# Designing a minibinder against a bacterial peptidase M15A domain

The target is a bacterial peptidase M15A C-terminal domain-containing protein.

Target sequence: MPTLTYRHFRDVPESAWRWPSFSPAEIACRGTGAIKINTEAMDKLQSLRNRLGKPLIVRSAYRSPEHNRAVGGAPASMHMQGTAFDIAMSNHDPVAFEAAARAVGFLGFGFYPRSGFMHIDLGPARQ

Starting binder: MELMSFSEFVRFFRENLGKYSGFIFSPEEERRFLLRLYSIYRALGYSIEQLESFMMDSVEEYEYRQNPDDYYYYNR

Computed backbone of the complex, before any changes:
Amino acid sequence: MPTLTYRHFRDVPESAWRWPSFSPAEIACRGTGAIKINTEAMDKLQSLRNRLGKPLIVRSAYRSPEHNRAVGGAPASMHMQGTAFDIAMSNHDPVAFEAAARAVGFLGFGFYPRSGFMHIDLGPARQ
Amino acid sequence: MELMSFSEFVRFFRENLGKYSGFIFSPEEERRFLLRLYSIYRALGYSIEQLESFMMDSVEEYEYRQNPDDYYYYNR
Repeated sequence: MPTLTYRHFRDVPESAWRWPSFSPAEIACRGTGAIKINTEAMDKLQSLRNRLGKPLIVRSAYRSPEHNRAVGGAPASMHMQGTAFDIAMSNHDPVAFEAAARAVGFLGFGFYPRSGFMHIDLGPARQ
Repeated sequence: MELMSFSEFVRFFRENLGKYSGFIFSPEEERRFLLRLYSIYRALGYSIEQLESFMMDSVEEYEYRQNPDDYYYYNR
């Protein structure tokens, strides 16, 4: 599945964006506006949204290497690959959310109740 | 635009922490955390929106590092 990279989310052509419940702006790096679109990850995120029937509030998705370093992120962070999402738990039950995310193919999970989000990711690349 | 002083930076963080998380720092922990963030802020010259995003993601990463056992993978 292709991974698409743009310098800024405003550069994403309409023809490249097939995920109706999300916008490029909310998936882009919040520090730089750069975006990496992993199409497998986005397909799964859309499936999760459809399965839950409620909006996913994306707190963090793609992080550029510069932004990841600035915020103290790990050098191998899945956020830099476009395969990780931090989703607010304000409108979801974390147990039900995790079960649904597992069902659609997310493999990595972290629940952080004090910050109020769940981290989900596709796990390390197979190759 | 003019960068905040450290005291202004601390006030901005404290006034906006509830928007980011319910995470509670000890005073020494908060000081250490904010000194690091401030050095980066001074080097990069963030706009207000960039600063809010930077602080939000930084608190999330801080909680992540404090609770490494809360992260796990399922088998593929």

All structures and effects described here are computed, not measured.

## Round 1

The binder changes F to H at position 23 and R to N at 76. F23 rests against the target's R114, sharing a backbone hydrogen bond; R76 has no steady partner. According to the prediction, the variant binds about as well as the template, our best design so far, which stays. H23 only grazes R114 while N76 meets the target's L107, possibly an even trade.

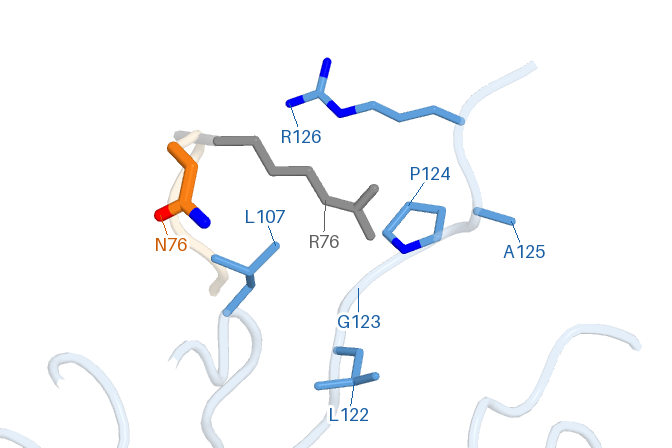
R to N at position 76 near L107 and P124, with the old side chain gray, the new one orange and target residues blue. Dashes in these pictures mark polar contacts in a single prediction; some don't hold up in repeat predictions, and the text doesn't count them.

## Round 2

Next is Y to F at position 72, where the tyrosine hydrogen-bonds to the target's E98 and pairs backbones with F109. This is expected to leave binding about as is, so the template stays. F72 touches both residues and keeps the pairing, suggesting the hydroxyl is dispensable.

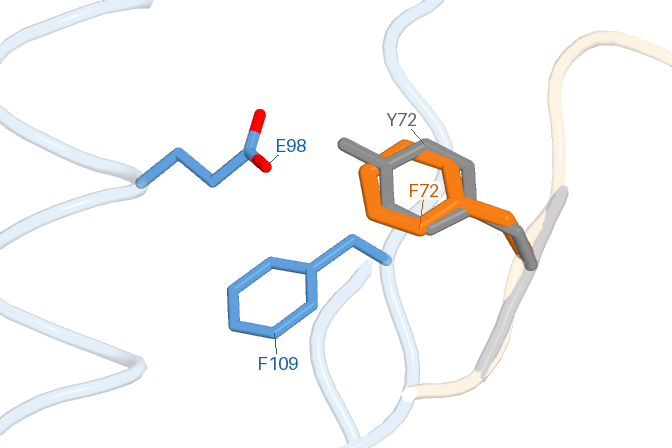
Y to F at position 72, beside target E98 and F109.

## Round 3

The substitutions are S to A at position 21, I to V at 40 and E to P at 61. S21 touches the target's S115, I40 touches A70, and E61 forms a salt bridge with R63. On this prediction, binding would be weaker, and all are dropped. The model cannot place the binder reliably. Proline may disrupt the third helix, but it is not tested alone.

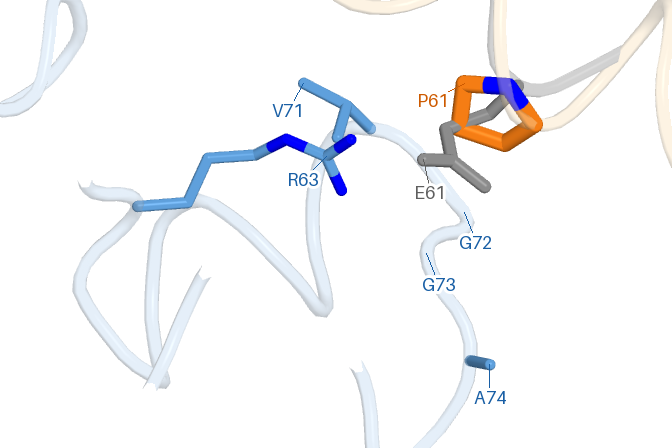
E to P at position 61, near target R63 and V71.

## Round 4

This round tries Y to M at position 20 and E to R at 63. Y20's backbone hydrogen-bonds to the target's R59; E63 bridges to R114 and hydrogen-bonds to S115. The variant is predicted to bind worse and is discarded. Those bonds vanish, leaving M20 brushing S115 and the new arginine against Y112. A positive charge probably sits poorly beside the target's R114.

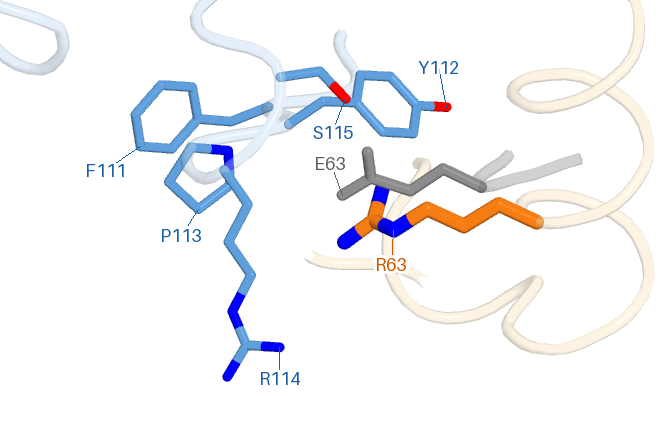
E to R at position 63, near target Y112, R114 and S115.

## Round 5

Now come E to D at position 63, the partner of target R114 and S115, and R to E at the unengaged position 76. The pair is expected to improve binding and enters the template. D63 keeps the glutamate's contacts, while the binder's N67 and D70 newly reach R114. The shorter acid may let that loop settle closer, though E76, still without a steady partner, could contribute through overall charge.

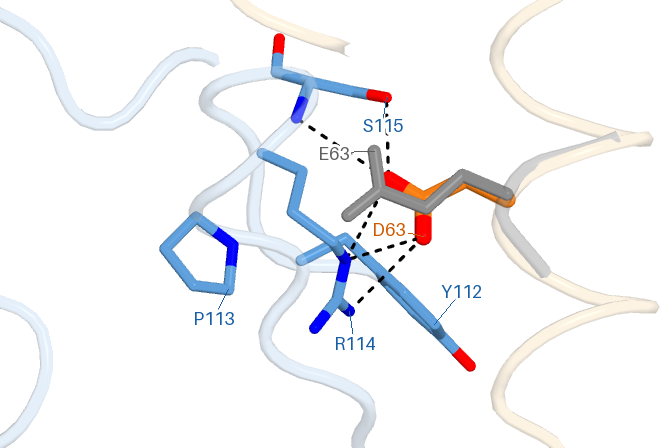
E to D at position 63, near target Y112, R114 and S115.

## Round 6

We try E to R at position 60 and Y to W at 64. E60 touches the target's F117 near the like-charged D86, and Y64 leans on Y112. On this prediction, binding would be much the same, so neither is kept. R60 bridges to D86 and W64 reaches H119, but the binder's D57 loses its salt bridge to target R63, perhaps offsetting the gains.

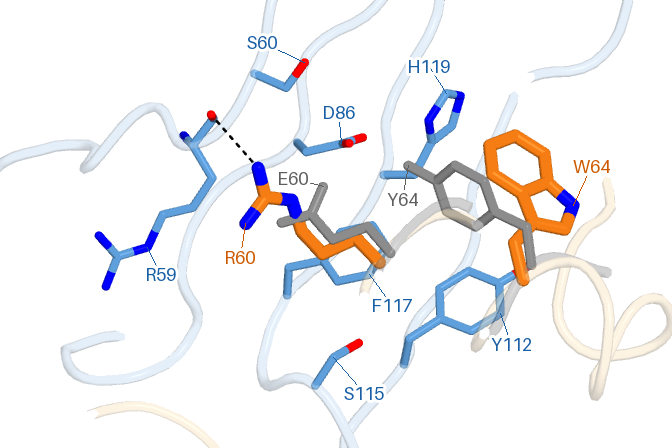
E to R at position 60 and Y to W at 64, near target R59, D86, Y112 and H119.

## Round 7

The lone substitution is Y to K at position 64, replacing the ring that leans on target Y112. According to the prediction, this variant binds far better, and it becomes the template. K64 lies along the target's Y112 and F117, bridges to D86 and hydrogen-bonds to H79 and H119. A slender, positively tipped chain seems to suit this polar pocket better than either ring, despite the target's R63 nearby.

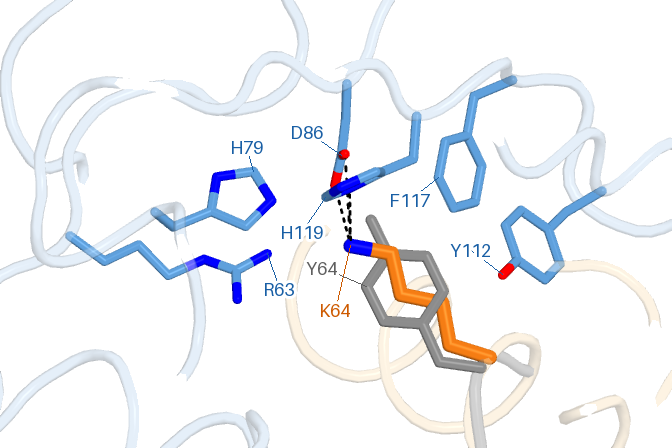
Y to K at position 64, among target H79, D86, Y112 and H119.

## Round 8

The changes are R to M at position 36, Y to W at 46 and E to M at 61. R36 hydrogen-bonds to the target backbone at R69 and A70, Y46 grazes A70, and E61 bridges to R63. The set is expected to weaken binding greatly and is dropped. W46 finds no steady partner, and the methionines cannot replace the polar bonds, a likely cost.

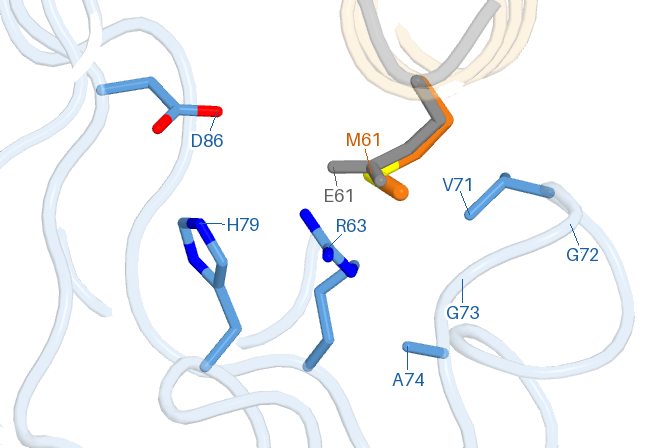
E to M at position 61, near target R63 and V71.

## Round 9

Here we have N to S at position 67, a loop residue touching the target's R114. On this prediction, binding would be weaker, so N67 stays. Serine contacts Y112 instead, and the binder's D70 loses its salt bridge to R114. Asparagine may hold the loop in position for that bridge.

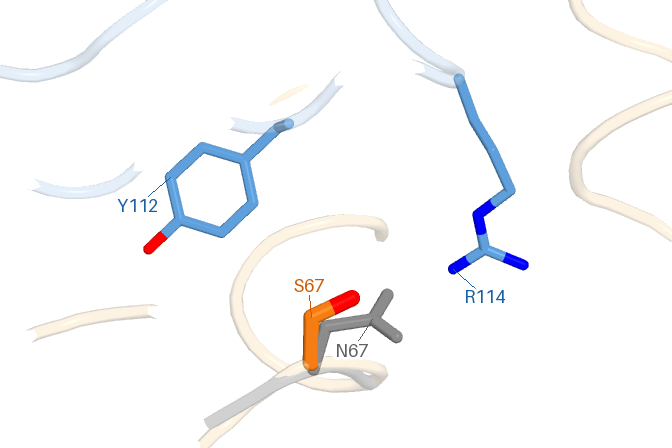
N to S at position 67, near target Y112 and R114.

## Round 10

The third helix takes F to L at position 54, E to L at 61 and D to G at 63. F54 covers the target's A70 and V71, while the acids bridge to R63 and R114. The variant is predicted to bind far worse and is discarded. No dependable bound structure emerges, plausibly because both acids go at once.

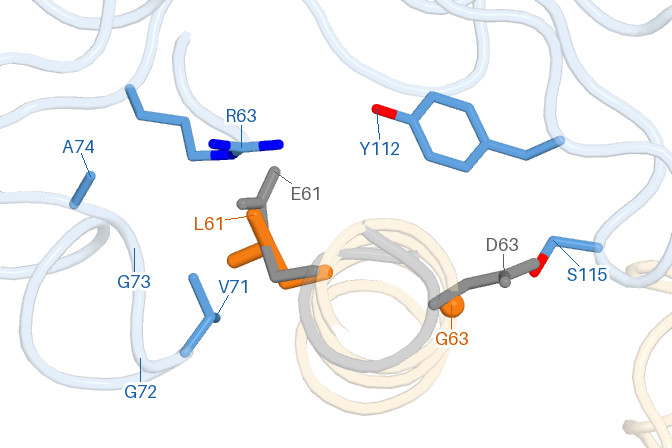
E to L at position 61 and D to G at 63, near target R63, V71, Y112 and S115.

## Round 11

Next are F to N at position 54, E to Q at 60 and R to Y at 65. F54 covers the target's A70 and V71, E60 now bridges to R59, and R65 hydrogen-bonds to G72's backbone. Binding is expected to weaken greatly, so none is kept. N54 and Q60 hydrogen-bond to H67 and R59, but Y65 disengages and the binder's R36 loses its bonds. The new links apparently cannot cover the losses.

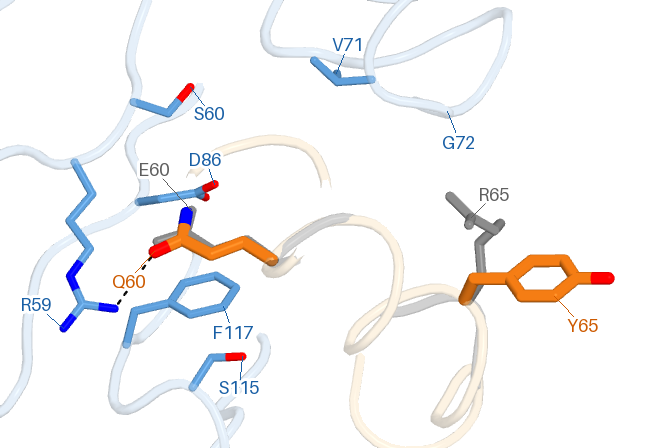
E to Q at position 60 and R to Y at 65, near target R59, G72 and F117.

## Round 12

We test Y to F at position 20, I to V at 24 and D to A at 63. Y20 touches the target's R59, while I24 and D63 both meet R114 and S115. On this prediction, binding would be far weaker, and the template stands. F20 and V24 disengage, A63 only skims Y112 and S115, and both salt bridges to R114 disappear. This again hints that position 63 needs an acid.

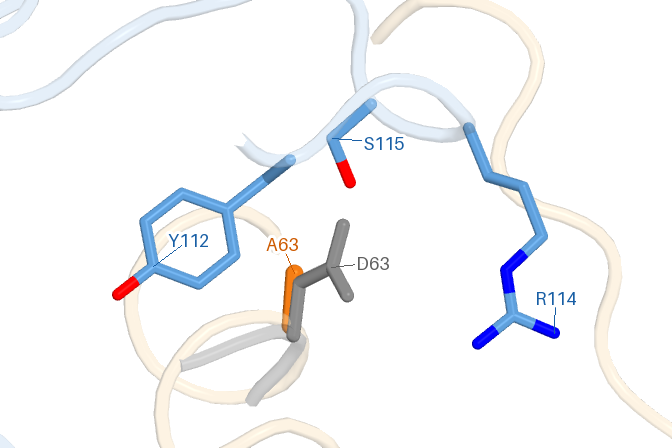
D to A at position 63, near target Y112, R114 and S115.

## Round 13

The substitutions are R to Q at position 36, I to F at 40 and Y to P at 72. R36 and I40 contact the target's R69–A70 stretch, and Y72 pairs with F109. According to the prediction, the variant binds worse, so it is dropped. F40 touches R69 and A70, but Q36 lets go. Proline, lacking a backbone NH, probably disrupts the strand pairing, which also fails between binder Y74 and target L107.

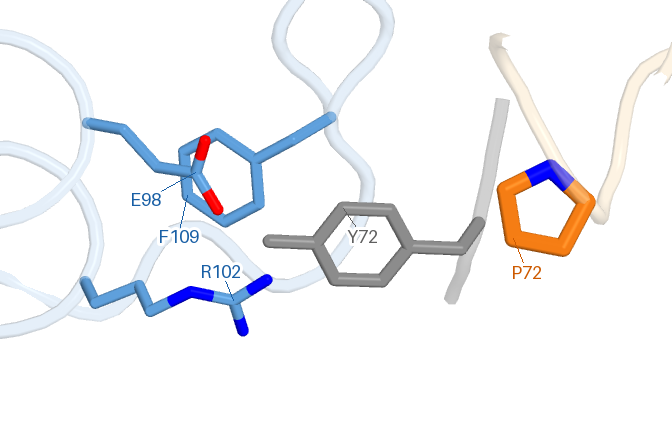
Y to P at position 72, near target E98, R102 and F109.

## Round 14

This round combines E to P at position 60 with Y to L at 74. E60 bridges to the target's R59, and Y74 touches R102 and L107. The pair is expected to weaken binding greatly and is discarded. L74 keeps those contacts and adds F109, whereas P60 retains only F117. Proline within the helix is the likelier cause.

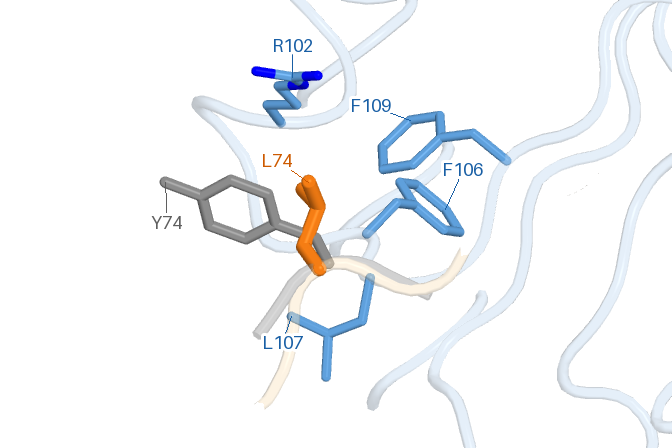
Y to L at position 74, near target R102, L107 and F109.

## Round 15

Next is D to Y at position 69, a loop residue without steady target contact. On this prediction, binding would be weaker, so D69 stays. Y69 finds no partner either. The binder's I24 and M56 lose contacts farther away, but the cause is unclear.

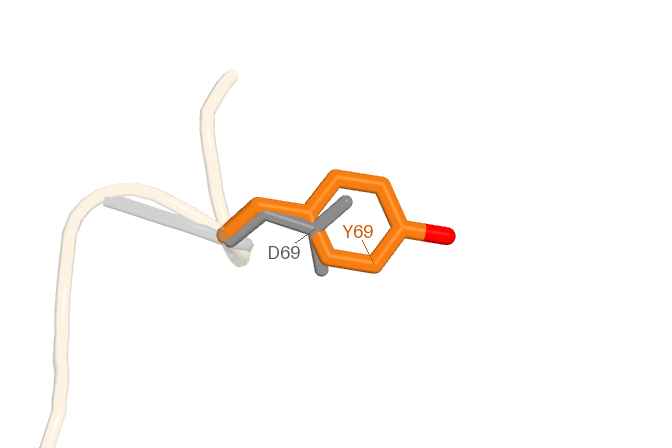
D to Y at position 69, with no target residue close enough to draw.

## Round 16

We try F to N at position 23, L to K at 44 and S to G at 53. F23 and L44 have no steady partners in this template; S53 touches the target's R30. The variant is predicted to bind better and becomes the template. N23 meets the target's R114, K44 bridges to E66, and G53 only brushes R30. The salt bridge may help, but no substitution is isolated.

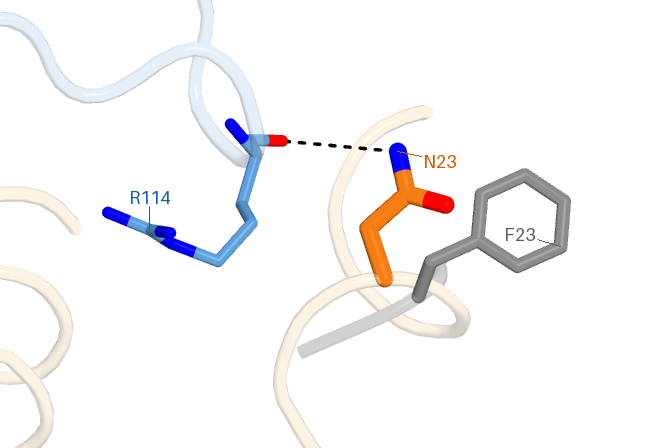
F to N at position 23, beside target R114.

## Round 17

Now come G to V at position 53, near the target's R30, and S to N at 58, which touches V71. They are expected to weaken binding and are dropped. V53 meets R30 and N58 hydrogen-bonds to A70's backbone, but the binder's R36, Q50 and F54 each lose a contact. The larger side chains may nudge the helix away.

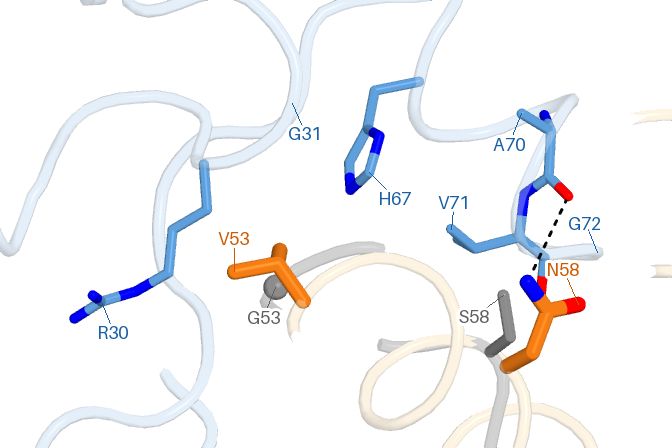
G to V at position 53 and S to N at 58, near target R30, A70 and V71.

## Round 18

The substitution is R to Y at position 36, which hydrogen-bonds to the target backbone at R69 and A70. On this prediction, binding would be about the same, so R36 stays. Y36 keeps the bond to A70, suggesting that a far-reaching donor matters more here than charge.

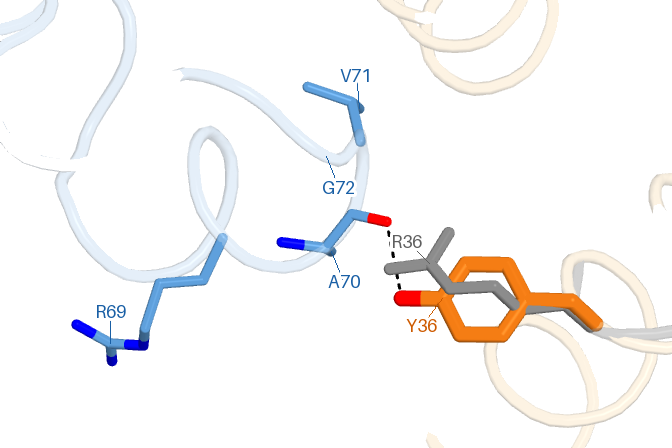
R to Y at position 36, near target R69 and A70.

## What this target wants

The best design carries N23, K44, G53, D63, K64 and E76, and is predicted to bind far better than the starting binder.

Final binder: MELMSFSEFVRFFRENLGKYSGNIFSPEEERRFLLRLYSIYRAKGYSIEQLEGFMMDSVEEYDKRQNPDDYYYYNE

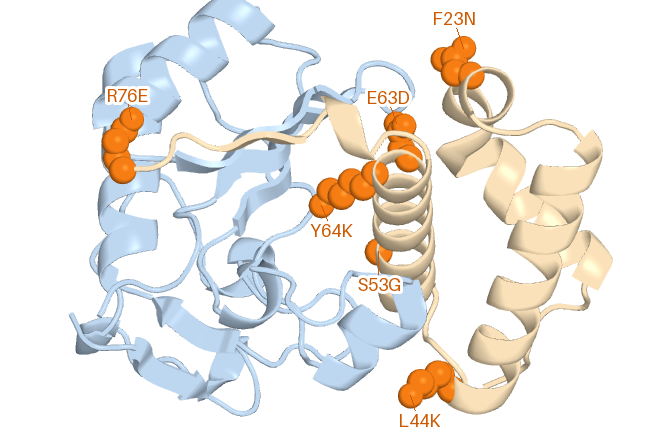
The final complex, with the target pale blue, the binder pale orange and changed side chains as orange spheres.

The predictions favor an interface centered on the binder's third helix. The clearest gain is lysine at 64, reaching the target's H79, D86 and H119. Around it, acids at 57, 60, 61 and 63 meet the target's R59, R63 and R114, while binder N67 appears to help D70 engage R114 too. Every variant that removes the acid at 61 or 63 fares worse, though always alongside other changes.

On one flank, binder residues 71 to 74 lay aromatic rings along the target's L107–F109 strand, and phenylalanine serves as well as tyrosine at 72. On the other, the models favor F54 over target A70 and V71, a long hydrogen-bond donor at 36 and, less certainly, lysine at 44 facing target E66 and small residues at 53 and 58. They argue against proline in the third helix or the paired strand, and against replacing the binder's N67 with serine or D69 with tyrosine.